A phenylalanine juts from a helix at one end of this binding site on a DUF6895 domain-containing protein from Streptomyces. From there the site runs along a largely nonpolar helical surface to an arginine on a loop. The binder is an 80-residue minibinder that meets it with two helices. Every structure and every binding effect described here is computed, and none is measured.

Target sequence: MDGVELLPNRRLAAANAARVVGLDREPGGQPDWDALARATWLGARPEPWAINWITAYAMTHTVFHLTDWGRLPHGLPPDLTAYVRTWLPVWIDIWREVQQWDLVVELLIVGASLDEPYCRPEDWETVAALQHEDGLVPRDGDPVDDDPQERFTDHQHTVVVTAVAGSVALARAAGR

Starting binder: GKLTKKEKEIVKIFFDLLEELADFLDEHGDDVEKNPRISKLVKEALGAIKDELDWLEEKLEDDDDDDYDEAKRLRRRLFN

Predicted complex (target, then binder):
């Protein structure tokens, strides 16, 4: 497990939390957003084929914090925006093919968070069609367990972030 | 008001995803309540959802629109 992305994203999360509540308006409260962004995996703009499951989630969280989940799309620096715009469609296709649905949903939020949103309705319809009777959206392609506790434990994150994704997508389609 | 074609496409998906969350919370709400980290995640998600439902209902007010009725129905499921 590569822990190098943990600390930079935690700094970004704290910076965004302070921004959301207005603490960045206090004297000396402005973080160096560029320095924080450049310290992340995404900030290095590595070779796009070097991405793996762990660094993909690091990248999605970097985008979420810089843009406040798409509310501030220009929070992602222009060069990082161009890099993500170039490779995101490829990354979505790869992770969709291997049925890593939780990551696919997070990649869809990244697309919705760009200054010019990247959105293919087909990708969103695919995720919505995964639904089970109890509202479960499966985390991945593994068979869904019949035990209610395992269904909750395994899939709660995916269900919640899928609903968040819908909210982000609608806000961006409406020009917000 | 009137939704653009792009907005209509996304609203349909948004409603489907809200239905999924509502169904999940109906089935697993006790487990959510017992887990503070998950409860916080759900509360934050519901906040974002409320903002969009507020926008939809305001935009579609005075329309005889199935989407307005659906937004109100989903609000009741998720917030009551």
């Amino acid at each position: 497990m590569d822990g190098v992305e943990l600390l930079p994203n935690r700094r970004l999360a704290a910076a965004n939390a302070a921004r959301v509540v207005g603490l960045d308006r206090e004297p000396g409260g402005q973080p160096d957003w560029d320095a924080l962004a450049r310290a992340t995996w995404l900030g290095a703009r590595p070779e796009p084929w070097a991405i793996n499951w762990i660094t993909a989630y690091a990248m999605t969280h970097t985008v979420f914090h810089l843009t406040d989940w798409g509310r501030l799309p220009h929070g992602l620096p222009p060069d990082l925006t161009a890099y993500v715009r170039t490779w995101l469609p490829v990354w979505i296709d790869i992770w969709r093919e291997v049925q890593q649905w939780d990551l696919v949903v997070e990649l869809l939020i990244v697309g919705a968070s760009l200054d010019e949103p990247y959105c293919r309705p087909e990708d969103w319809e695919t995720v919505a069609a995964l639904q089970h009777e109890d509202g479960l959206v499966p985390r991945d392609g593994d068979p869904v367990d019949d035990d209610p506790q395992e269904r909750f434990t395994d899939h709660q994150h995916t269900v919640v972030v899928t609903a968040v994704a819908g909210s982000v997508a609608l806000a961006r389609a409406a020009g917000r | 008001g009137k939704l653009t074609k792009k907005e209509k496409e996304i609203v349909k998906i948004f409603f489907d995803l809200l239905e999924e969350l509502a169904d999940f919370l109906d089935e697993h709400g006790d487990d959510v309540e017992k887990n503070p980290r998950i409860s916080k995640l759900v509360k934050e998600a519901l906040g974002a959802i409320k903002d969009e439902l507020d926008w939809l209902e305001e935009k579609l007010e005075d329309d005889d629109d199935d989407d307005y009725d659906e937004a109100k129905r989903l609000r009741r499921r998720l917030f009551n």

All replacements are in the binder. Each mutant is made from, and compared with, the best design so far, which at first is the starting binder.

Q: Does the mutant with phenylalanine 14 to leucine and glutamate 20 to isoleucine show enhanced affinity?

A: No, predicted affinity is greatly diminished. In the first helix, Phe14 lies against the target's Gly166, Ser167 and Leu170, and the smaller leucine loses Ser167. Ile20 trades the target's Gly135 for Ala128 and Val137, but the binder's Phe24 loses its backbone hydrogen bond to the target's Asp134. Either replacement could be responsible, and neither is kept.

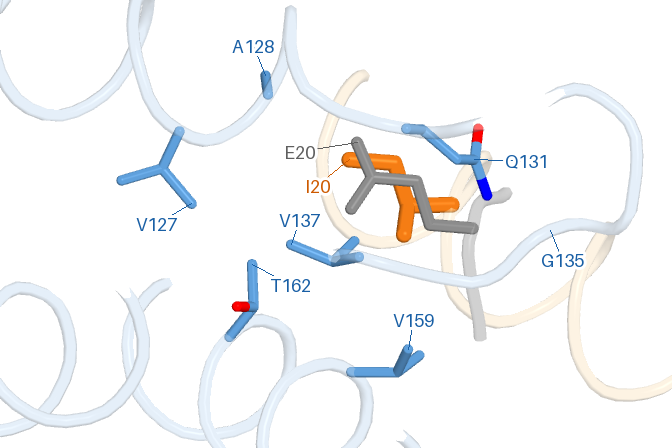
Glutamate 20 to isoleucine near the target's Ala128, Gln131 and Val137, with the old side chain gray, the new one orange and target residues blue. The close-ups each come from a single predicted structure, whose polar contacts are dashed; the discussion ignores those that don't recur across predictions.

Q: True or false: aspartate 23 to alanine with leucine 41 to isoleucine strengthens binding.

A: False; predicted binding gets much weaker. Position 23 only grazes the target's loop from Glu133 to Gly135, before and after. In the second helix, Leu41 rests on the target's Val160, which isoleucine scarcely reaches. These small contact changes hardly explain so large a drop.

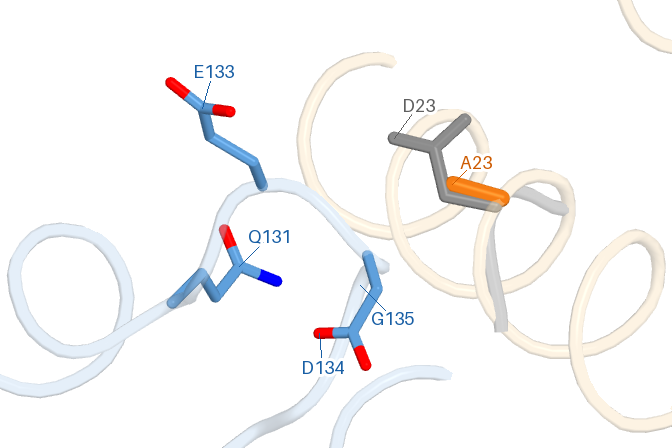
Aspartate 23 to alanine beside the target's Glu133, Asp134 and Gly135.

Q: Is binding lost with leucine 21 to isoleucine and phenylalanine 24 to leucine?

A: Yes, predicted binding declines sharply, and the mutant cannot be placed reliably. Leu21 touches the target's Ala163, while Phe24 spans its Gly135, Leu136, Phe152, Gln156 and Val159. Leucine may be too small to fill that space, though the two replacements cannot be separated.

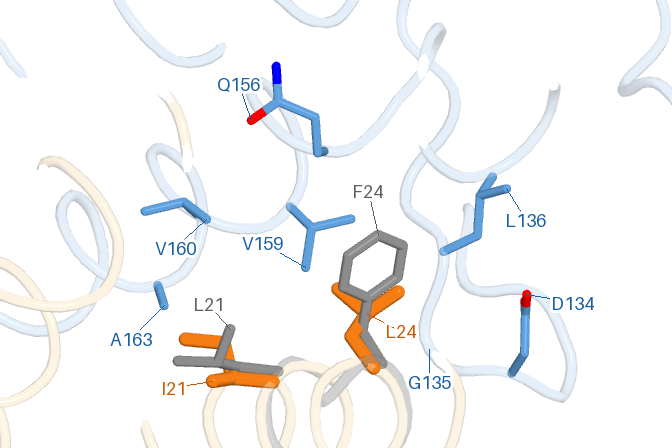
Phenylalanine 24 to leucine and leucine 21 to isoleucine, overlaid on the earlier pose near the target's Leu136, Val159 and Ala163.

Q: Could histidine 28 to phenylalanine cost the binder some of its grip?

A: No, the modelled grip stays about as before. Both rings sit against the target's Pro148 and Phe152, but phenylalanine cannot make histidine's hydrogen bond to the target's Asp134. That bond seems dispensable, or the more hydrophobic ring compensates. His28 stays.

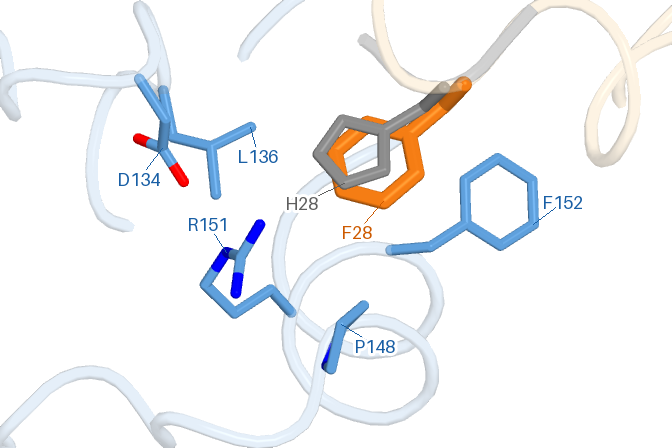
Histidine 28 to phenylalanine among the target's Asp134, Pro148 and Phe152.

Q: Does glutamate 20 to proline with valine 32 to phenylalanine weaken or strengthen the association?

A: It is predicted to weaken it. Pro20 retains contact with the target's Gln131 and Gly135. Phe32 reaches beyond the target's Phe152 to Gln156 and Val160, while the binder's Ile13 and Leu41 lose their contacts. Proline may strain the first helix, or the new ring may crowd its neighbours.

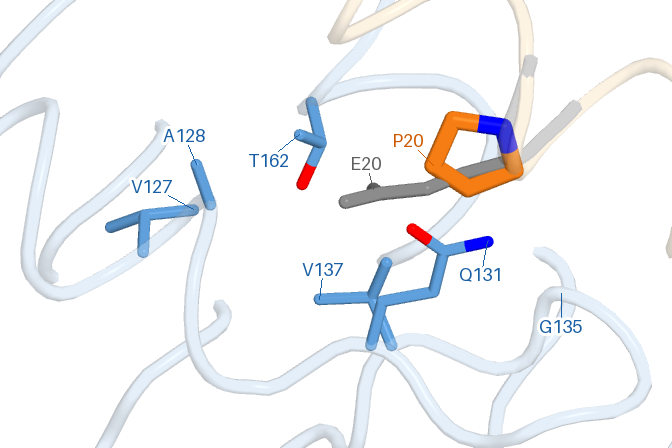
Glutamate 20 to proline next to the target's Gln131 and Gly135.

Q: Does combining leucine 17 to isoleucine with leucine 56 to glutamate enhance affinity?

A: No, computed affinity is far lower, with no dependable pose. Leu17 contacts the target's Ala128 and Thr162, and Leu56 its Leu170. Isoleucine branches closer to the backbone, and glutamate brings charge to a greasy contact. Either might spoil the fit.

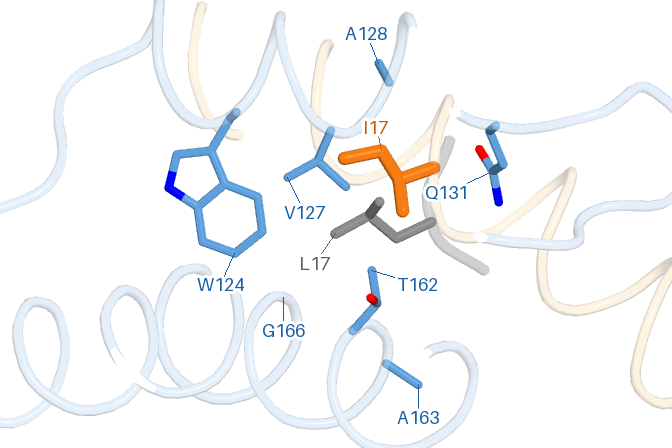
Leucine 17 to isoleucine near the target's Trp124, Ala128 and Thr162.

Q: True or false: leucine 21 to glutamate strengthens binding.

A: False; predicted binding gets far weaker, and the binder's placement becomes uncertain. Leu21 faces the target's Ala163 in the nonpolar middle of the site. A carboxylate there would probably shed water without finding a compensating partner.

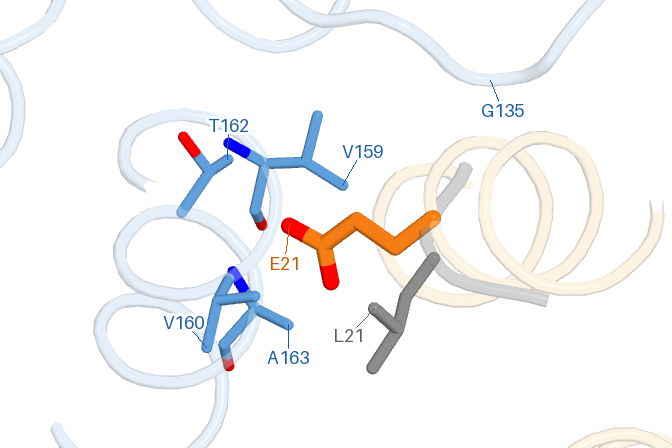
Leucine 21 to glutamate, overlaid on the earlier pose by the target's Val159 and Ala163.

Q: Is binding lost with isoleucine 38 to leucine and isoleucine 49 to leucine?

A: Yes, modelled binding falls steeply, and no convincing complex emerges. In the second helix, Ile38 presses on the target's Phe152 and Gln156, while Ile49 just brushes its Ala163 and Ser167. Both replacements preserve size and hydrophobicity, so shape probably matters at one or both positions, perhaps within the binder's own core.

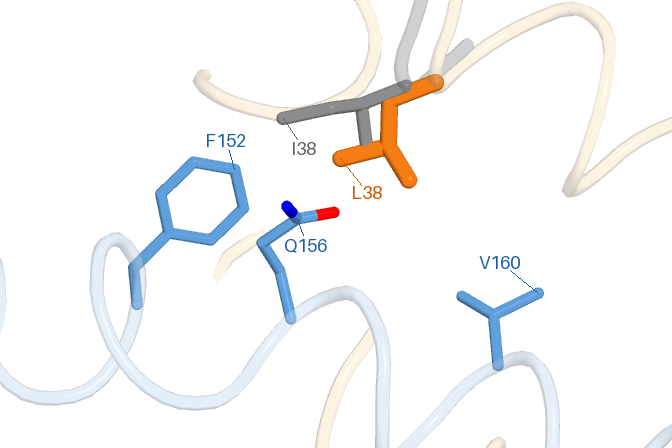
Isoleucine 38 to leucine near the target's Phe152, Gln156 and Val160.

Q: Could leucine 17 to phenylalanine cost the binder some of its grip?

A: No, the predicted grip tightens. The ring keeps leucine's contacts with the target's Ala128 and Thr162 and adds Trp124, Val127 and Gly166. It appears to fill a mostly nonpolar hollow between two target helices that leucine leaves partly empty. This mutant becomes the best design so far, and Phe17 is carried forward.

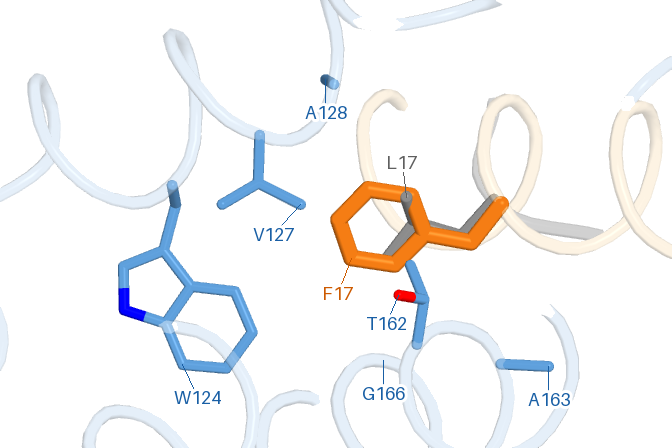
Leucine 17 to phenylalanine among the target's Trp124, Val127, Ala128, Thr162 and Gly166.

Q: Does alanine 45 to threonine weaken or strengthen the association?

A: It weakens the computed association. Ala45, in the second helix, only skims the target's Val160 and Val164. Threonine meets both more fully, but the binder's Leu56 comes off the target's Leu170. The bulkier, polar side chain may nudge the helix out of place, so alanine stays.

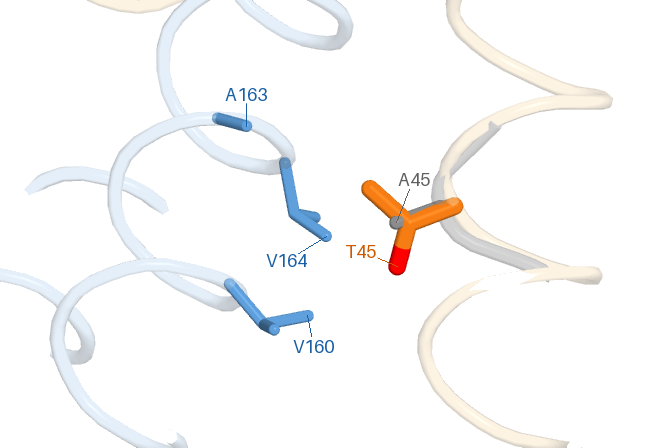
Alanine 45 to threonine facing the target's Val160, Ala163 and Val164.

Q: Does the phenylalanine 14 to methionine mutant show enhanced affinity?

A: No, predicted affinity is much diminished, and the pose is unreliable. The target's Gly166 has no side chain, leaving room for a flat ring beside its Ser167 and Leu170. Flexible methionine probably covers this patch poorly, which would also fit the earlier mutant carrying leucine here.

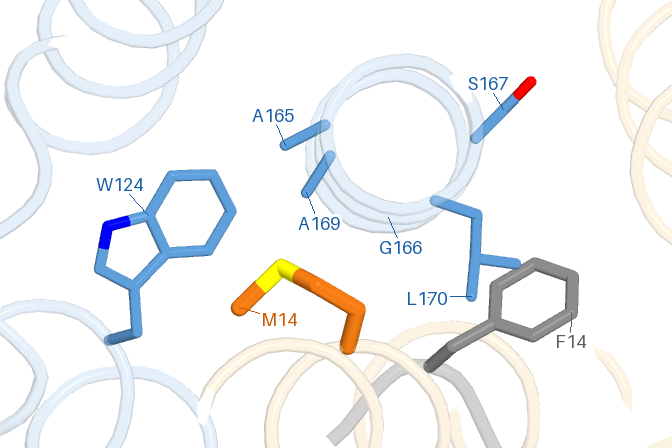
Phenylalanine 14 to methionine by the target's Gly166, Ser167 and Leu170.

Q: True or false: isoleucine 10 to alanine with aspartate 31 to glutamate strengthens binding.

A: True, predicted binding improves. Ala10 keeps contact with the target's Leu170 but gives up Ala169. Glu31, one carbon longer than aspartate, stays against the target's Phe152 and gains a hydrogen bond to its Gln149. Meanwhile, the binder's Phe17 slips off the target's Gly166. The new bond may help, as may reduced bulk at position 10, but neither replacement is tested alone. Both join Phe17 in the best design so far.

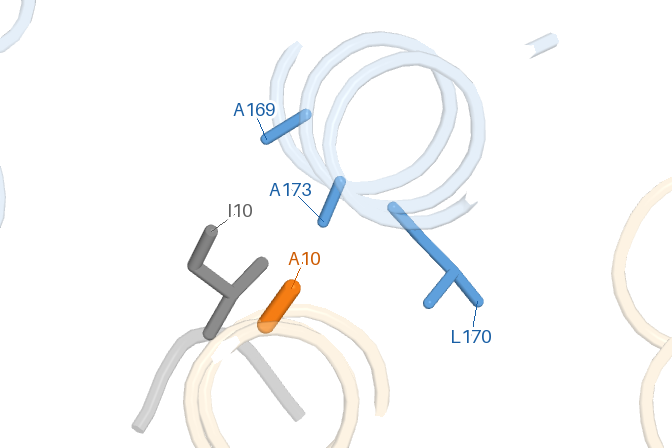
Isoleucine 10 to alanine beside the target's Ala169, Leu170 and Ala173.

Q: Is binding lost with tryptophan 55 to tyrosine?

A: Yes, computed binding declines heavily, leaving no trustworthy pose. Trp55, in the second helix, lies against the target's Ala174 and Arg176. Its broad double ring suits both a methyl group and an arginine side chain, and tyrosine's single ring may cover too little.

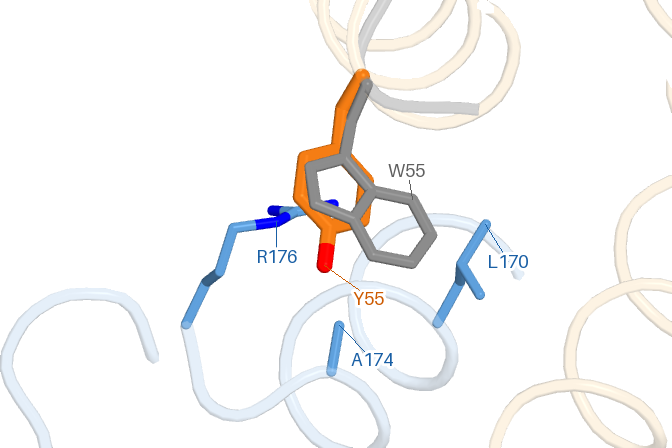
Tryptophan 55 to tyrosine, overlaid on the earlier pose near the target's Leu170, Ala174 and Arg176.

Q: Could glutamate 7 to tyrosine with alanine 48 to glycine cost the binder some of its grip?

A: Yes, the predicted grip loosens greatly, and the binder finds no clear position. Glu7 touches the target's Ala174, while Ala48 lies at the fringe of its Arg71 and Ser167. Tyrosine might be too bulky, or glycine might destabilize the second helix.

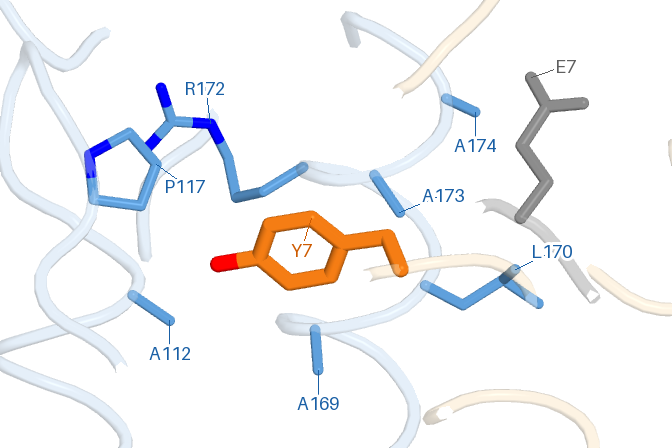
Glutamate 7 to tyrosine, overlaid on the earlier pose near the target's Ala173 and Ala174.

Q: Does glutamate 20 to tryptophan with tryptophan 55 to histidine weaken or strengthen the association?

A: It is predicted to weaken it severely, with no credible pose. Tryptophan may not fit where Glu20 meets the target's Gln131 and Gly135. Histidine, like tyrosine, offers the target's Ala174 and Arg176 a smaller ring, which could be enough to explain the loss.

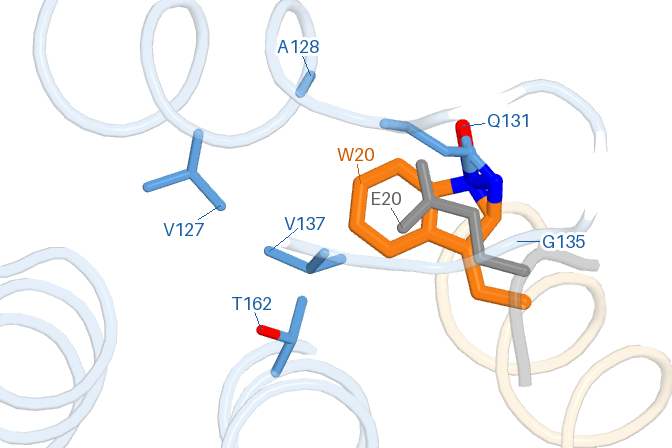
Glutamate 20 to tryptophan near the target's Gln131, Gly135 and Val137.

The best design overall carries isoleucine 10 to alanine, leucine 17 to phenylalanine and aspartate 31 to glutamate. It is predicted to bind far better than the starting binder, with a confidently modelled interface.

Final binder: GKLTKKEKEAVKIFFDFLEELADFLDEHGDEVEKNPRISKLVKEALGAIKDELDWLEEKLEDDDDDDYDEAKRLRRRLFN

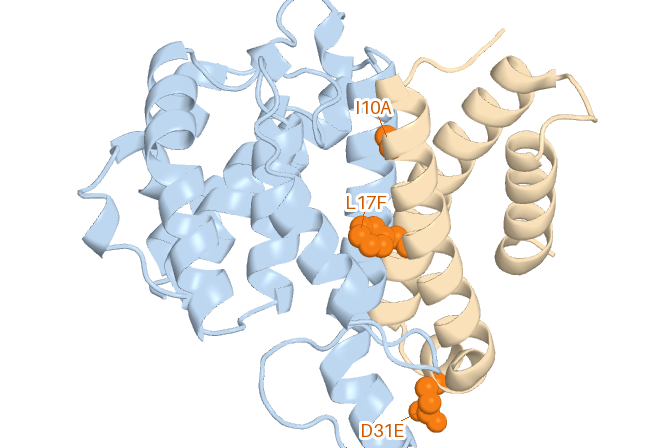
The final complex, with the target pale blue, the binder pale orange and the side chains that differ from the start as orange spheres.

For this target, the predictions favor a binder with large aromatic side chains along the interface: Phe14 over the target's Gly166, Phe17 beside its Trp124, and Trp55 against its Arg176. Between them and the target's Phe152, they favor nonpolar Leu21 and small Ala45. Phe24, Ile38 and Leu41 also carry contacts, though each is replaced only alongside another residue.

Toward the edges, Ala10 and Glu31 are favored as a pair, and position 28 accepts histidine or phenylalanine. The binder's Glu52 forms a modelled salt bridge with the target's Arg176, but its contribution is untested. The predictions argue against giving up the ring at 14, shrinking it at 55, burying a charge at 21 or placing threonine at 45. Even exchanges between leucine and isoleucine deserve caution, since every mutant containing one is predicted to bind far more weakly.